The target is a helix-turn-helix transcriptional regulator from Snodgrassella. The site considered here combines a helical face with a neighbouring loop, offering both polar and nonpolar groups.

Target sequence: MTNKNKTKDNTILAMRAQRTLKDLGVNLLIPQDSKQWKSFICNLRVNLLGLSAEEFWEILGLSRSSGVKYESSDRSYSRQPNRKLMLLIAKSFNLSWEPLNQVFD

Starting sequence of the 85-residue minibinder: PSKEELAPEMAKEVVRRLAEIFGVDSDGVEAGILKVKGIDINVMPSGSQVVVVVKTPKGKKAKNFLAPQDLDKAVEFAKKIVEEN

Nothing here was measured: all structures and binding effects are computational predictions. Each step makes one or more swaps in the binder and is compared with the reference, the best design so far. The first reference is the starting design, which cannot be placed reliably on the target.

Step 1 swaps Met44 to His, and the bottom line is improved predicted binding. The binder now takes a defined position, with His44, on its second strand, against target Asn43. A polar ring plausibly suits this amide neighbour better than flexible methionine does. His44 is kept.

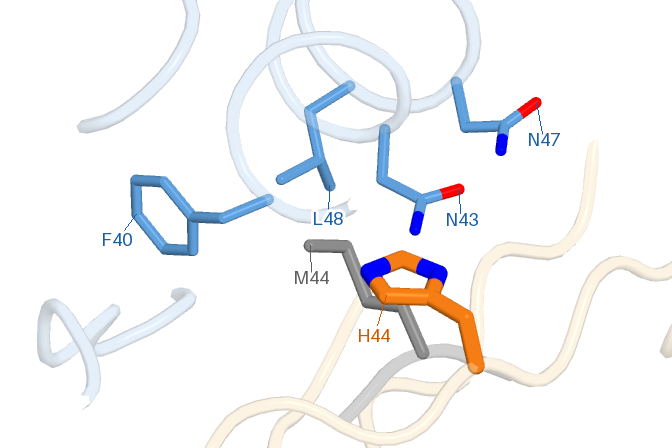
Met44 to His, with the old side chain in gray, the new one in orange, and target Phe40, Asn43, Asn47 and Leu48 in blue. Here and below, any dashes link polar atoms that lie close in one sampled model; the text goes by what most predictions agree on, which may be fewer bonds.

In step 2, bearing Glu4 to Lys, the binder is predicted to bind with essentially unchanged strength. Glu4, on the first helix, sits near the like charges of target Asp33 and Glu98. Lysine removes that repulsion but finds no lasting partner, and binder Asn42 loses its hydrogen bond to target Asn47. The effects may cancel, and Glu4 stays.

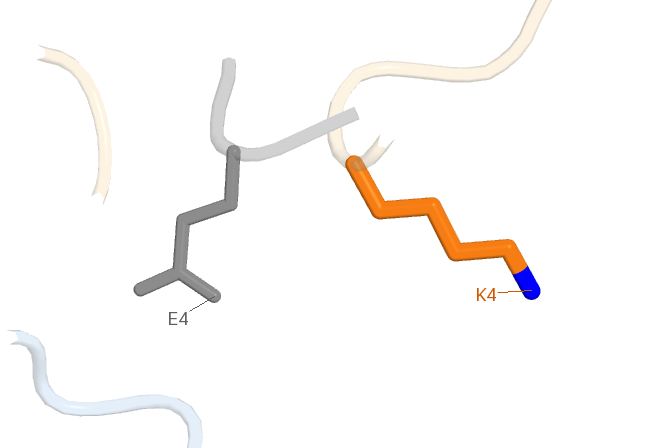
Glu4 to Lys, with the old binder laid onto the new pose.

Step 3 modifies the binder through Pro1 to Ile, Glu4 to Asp and Lys60 to Val, and its predicted affinity falls. Position 1 makes no lasting contact either way, and Asp4 remains near target Asp33. Lys60, on the fourth strand, rests against target Leu24 and hydrogen-bonds to the backbone of target Asn47 and Leu48. Valine keeps only the Leu24 contact, while binder Gln49 newly meets target Leu29. No single swap can be blamed, and none is kept.

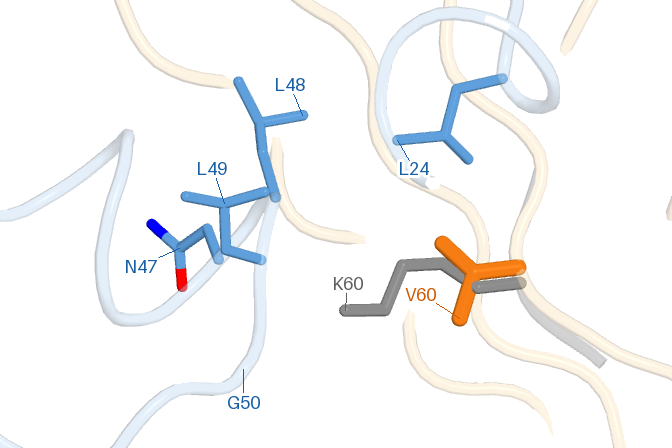
Lys60 to Val, beside target Leu24, Asn47 and Leu48.

In step 4, predicted affinity after Leu6 to Gln, Pro8 to Glu and Asn64 to Asp stands far above that of the reference. On the first helix, position 6 still has no steady partner, and Glu8 only grazes target Gln36. Asp64, on the fourth strand, lies against target Val26 and Asn27 and bonds to the latter's backbone, just as asparagine did. The clearer gains lie elsewhere: binder His44 reaches target Ser39, and binder Gln49 hydrogen-bonds to the backbone of target Asn27 and Leu29. This step cannot divide the credit, and all three swaps are carried forward.

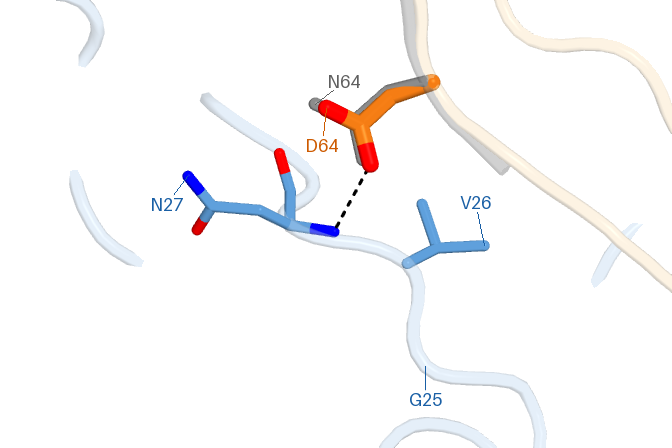
Asn64 to Asp, beside target Gly25, Val26 and Asn27.

Versus the reference, the Asp64 to Arg variant of step 5 is predicted to be much the weaker binder. Where aspartate held the target loop at Val26 and Asn27, there is now no dependable binding pose. Arginine's length, its opposite charge or both may be responsible. Asp64 stays.

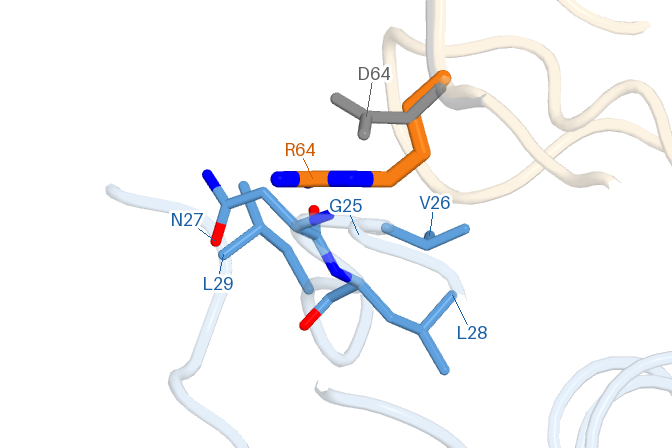
Asp64 to Arg, laid onto the earlier pose, with target Gly25 through Leu29.

As a variant of the reference, step 6, with Ser48 to Asn, Gln49 to Met and Lys60 to Phe, is computed to be a far weaker binder. Ser48, in a binder loop, had hydrogen-bonded to target Glu98, while binder Gln49 and Lys60 bonded to target backbone. The variant cannot be placed with confidence. Methionine and phenylalanine lack side-chain hydrogen-bond donors, which may contribute. All three swaps are dropped.

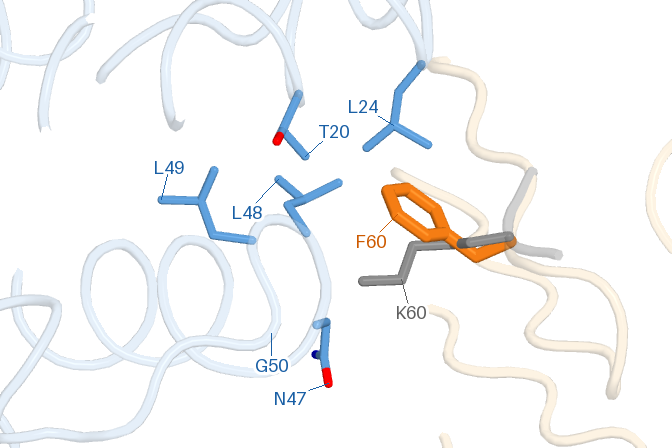
Lys60 to Phe, laid onto the earlier pose, with target Leu24, Asn47 and Leu48.

Step 7 combines His44 to Asn, Gln49 to Phe and Ala62 to Ile, and the upshot is far poorer predicted binding. In the reference, His44 touches target Ser39 and Asn43 and bonds to the Ser39 backbone, Gln49 holds the target loop, and Ala62 meets target Leu24. The variant has no settled pose. Lost hydrogen bonds or crowding could explain this, and the reference stands.

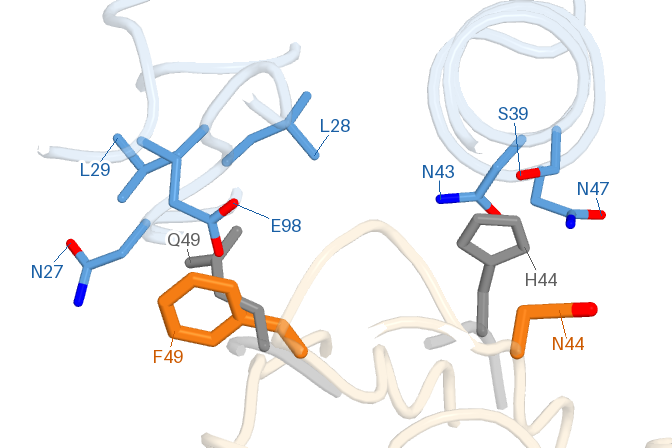
Gln49 to Phe and His44 to Asn, with target Asn27, Leu29, Ser39 and Asn43.

Carrying Val51 to Ile in step 8, the binder is predicted to bind more strongly. Valine, on the third strand, only brushes target Val26, Leu28 and Leu48. Isoleucine adds one carbon and settles against Val26 and Leu28. It probably fills a small nonpolar gap while keeping the branched shape that strands favor. Ile51 joins the reference.

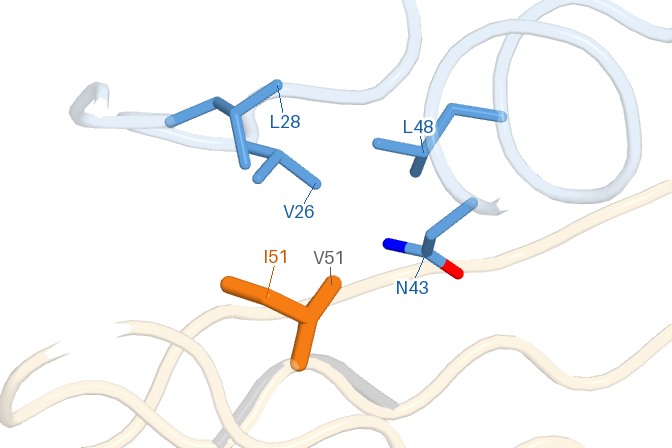
Val51 to Ile, among target Val26, Leu28, Asn43 and Leu48.

Step 9 alters the binder through Lys60 to Phe alone, and its modelled affinity falls sharply. Lysine's contacts with target Leu24, Asn47 and Leu48 give way to an uncertain placement of the whole binder. A broad, rigid ring may not fit here, and this swap could by itself account for step 6. Lys60 stays.

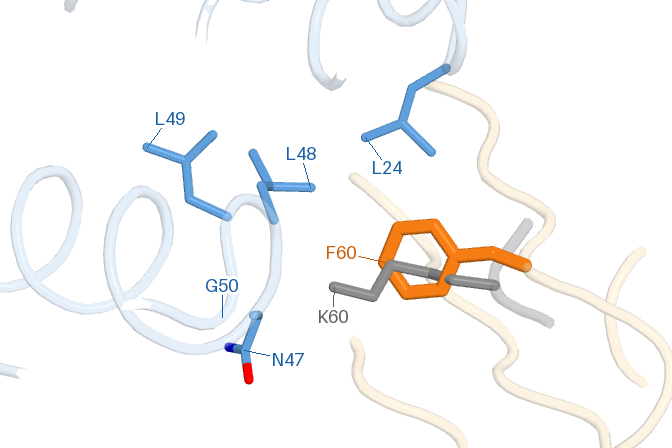
Lys60 to Phe, with target Leu24 and Asn47 through Gly50.

In step 10, computed affinity after Lys60 to Ile is about level with that of the reference. Isoleucine still touches target Leu24 but gives up lysine's hydrogen bonds. Meanwhile binder Lys55 bonds to the backbone of target Val46 and leans on target Asn47, perhaps compensating. Lysine's bonds thus look dispensable, which points to shape as phenylalanine's problem. The reference is unchanged.

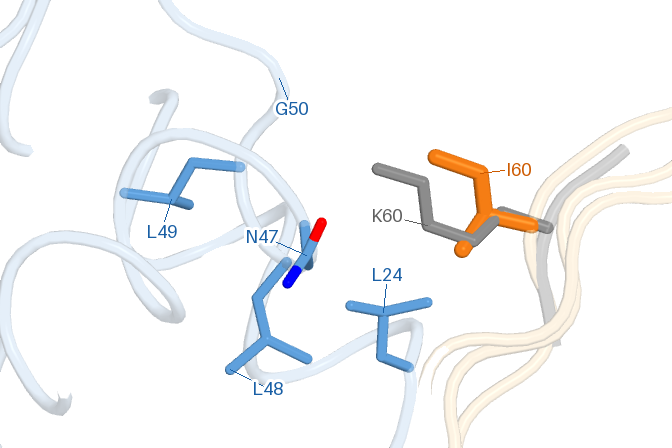
Lys60 to Ile, with target Leu24, Asn47 and Leu48.

Against the reference, step 11's variant, with Glu8 to Pro, His44 to Phe and Asp64 to Asn, is expected to bind far more weakly. Pro8 loses the light touch on target Gln36, while Asn64 keeps aspartate's contacts. Phe44 retains target Asn43 but trades Ser39 for Asn47 and Leu48. Binder Val53 loses those same two partners and binder Asn42 loses its bond to Asn47, so the ring may displace its neighbours, though its effect is not isolated. Nothing is kept.

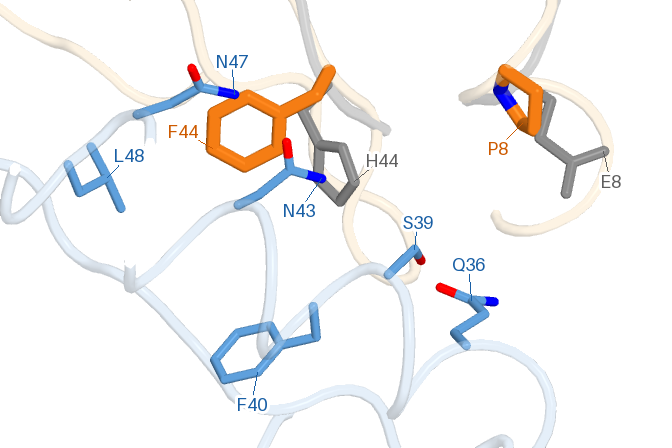
His44 to Phe and Glu8 to Pro, with target Gln36, Ser39, Asn43, Asn47 and Leu48.

As a lone change to the reference, Asp64 to Asn in step 12 gives a far weaker predicted binder. Asparagine still bonds to target Asn27 but leaves target Val26. Binder Ile51 also loses Val26, and binder Gln49 loses its bond to target Leu29. Since the two side chains are nearly the same size, charge probably matters, although no positive partner among the contacts explains why. This suggests that position 64 contributed to steps 4 and 11. Asp64 stays.

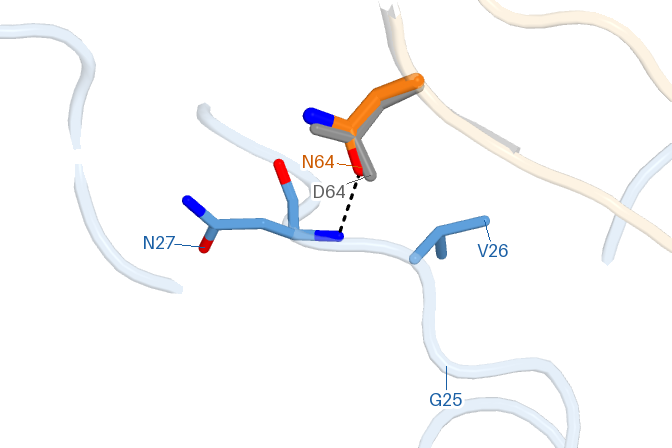
Asp64 to Asn, beside target Gly25, Val26 and Asn27.

Step 13 brings His44 to Ile, Ser48 to Lys and Lys60 to Val, and the net result is much poorer predicted binding. Ile44 keeps target Asn43 but exchanges Ser39 for Asn47. Lys48 loses serine's side-chain bond to target Glu98, though it keeps the backbone bond, lies against that residue and bonds to target Asn101. Val60 scarcely reaches target Leu24. The new contacts apparently do not repay the losses, and the set is discarded.

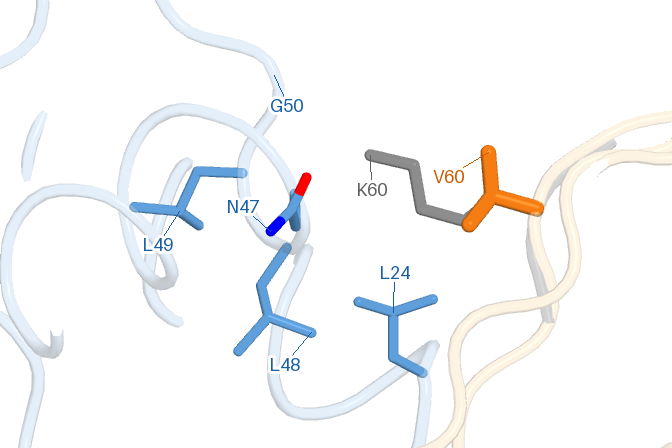
Lys60 to Val, with target Leu24 and Asn47 through Gly50.

With Ser48 to Asp, Lys60 to Arg and Asp64 to Val in step 14, the binder is modelled to bind far less strongly. Asp48 loses target Glu98, plausibly through charge repulsion. Arg60 bonds to the backbone of target Asn47 and touches target Leu48. Val64 keeps target Val26 but loses target Asn27. Binder Asn42 also loses its bond to Asn47, and binder Ile51 its contact with Val26. The causes cannot be separated, and the reference holds.

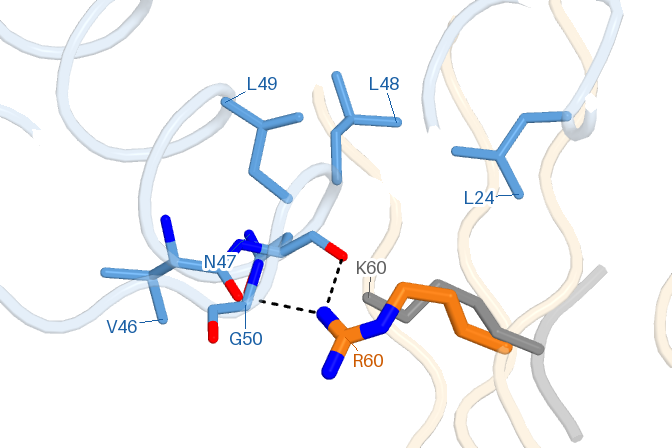
Lys60 to Arg, with target Leu24, Val46, Asn47 and Leu48.

Step 15 changes the binder through Ile51 to Thr, Val53 to Ala and Asp64 to Ala, and its expected affinity drops steeply. Thr51 trades nonpolar packing for a hydrogen bond to target Asn43. Ala53 keeps target Asn47 but loses target Leu48, Ala64 only skims target Val26, and binder Asn42 loses its bond to Asn47. Together the smaller side chains probably leave the interface underfilled. None is kept.

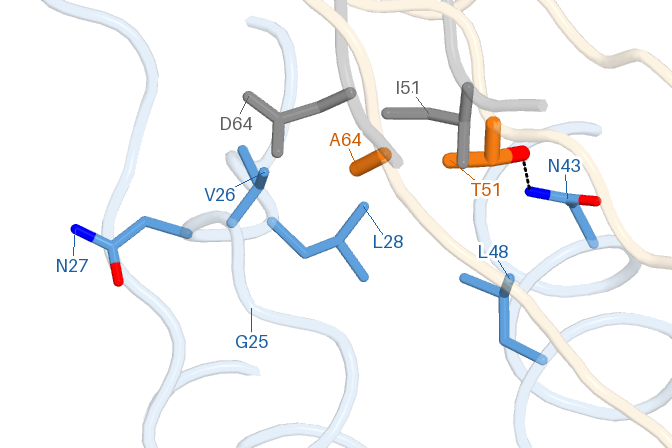
Ile51 to Thr and Asp64 to Ala, with target Val26, Asn27, Leu28 and Asn43.

In step 16, predicted affinity after Lys60 to Arg stands roughly level with that of the reference. Arginine gives up target Leu24 and bonds to the target backbone at Val46 and Asn47 instead of Asn47 and Leu48. One long, flexible donor seems able to replace another, so the loss in step 14 more likely arose from the other swaps. Lys60 stays.

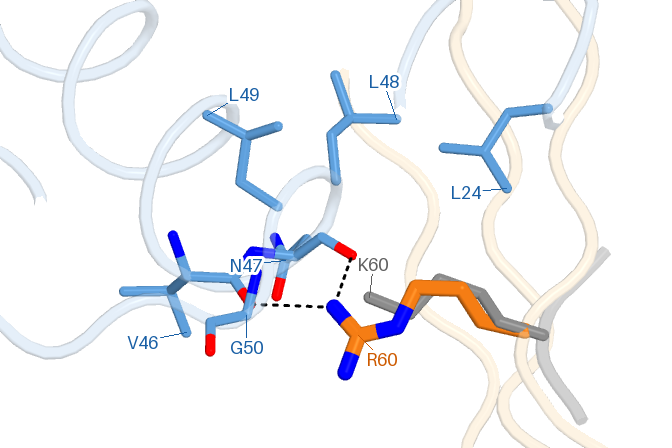
Lys60 to Arg, with target Leu24 and Val46 through Gly50.

The best design is the reference set in step 8, predicted to bind far better than the start and with a confidently modelled interface. It carries Leu6 to Gln, Pro8 to Glu, Met44 to His, Val51 to Ile and Asn64 to Asp.

Final sequence: PSKEEQAEEMAKEVVRRLAEIFGVDSDGVEAGILKVKGIDINVHPSGSQVIVVVKTPKGKKAKDFLAPQDLDKAVEFAKKIVEEN

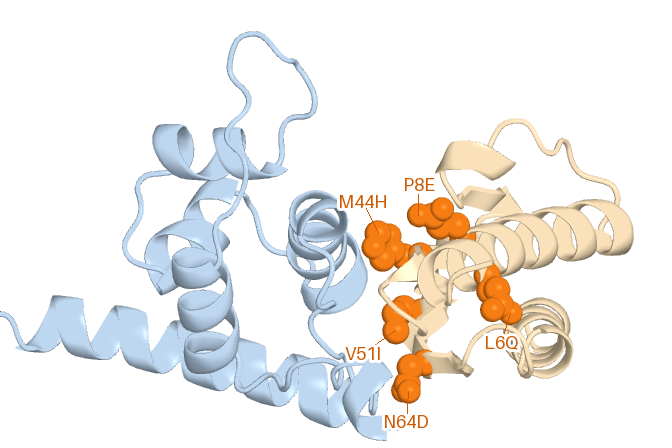
The final complex, with the target in pale blue, the binder in pale orange and side chains that differ from the start as orange spheres.

The predictions favor a binder whose strands combine snug nonpolar packing with hydrogen bonds to the target's backbone. Along the target loop from Val26 to Leu29, they prefer a short, negative aspartate at binder position 64 and isoleucine at 51, with Gln49 supplying backbone bonds. Against the target helix, they prefer histidine to methionine at binder position 44. Binder Asn42, Ser48, Val53 and Ala62 add further contacts, though these, like Gln49, were never tested alone. Binder position 60 accepts lysine, arginine or isoleucine. The clearest things to avoid are phenylalanine at 60 and asparagine or arginine at 64. Combined swaps also argue, less firmly, against shrinking positions 51 and 53 or setting an acid at 48 opposite target Glu98.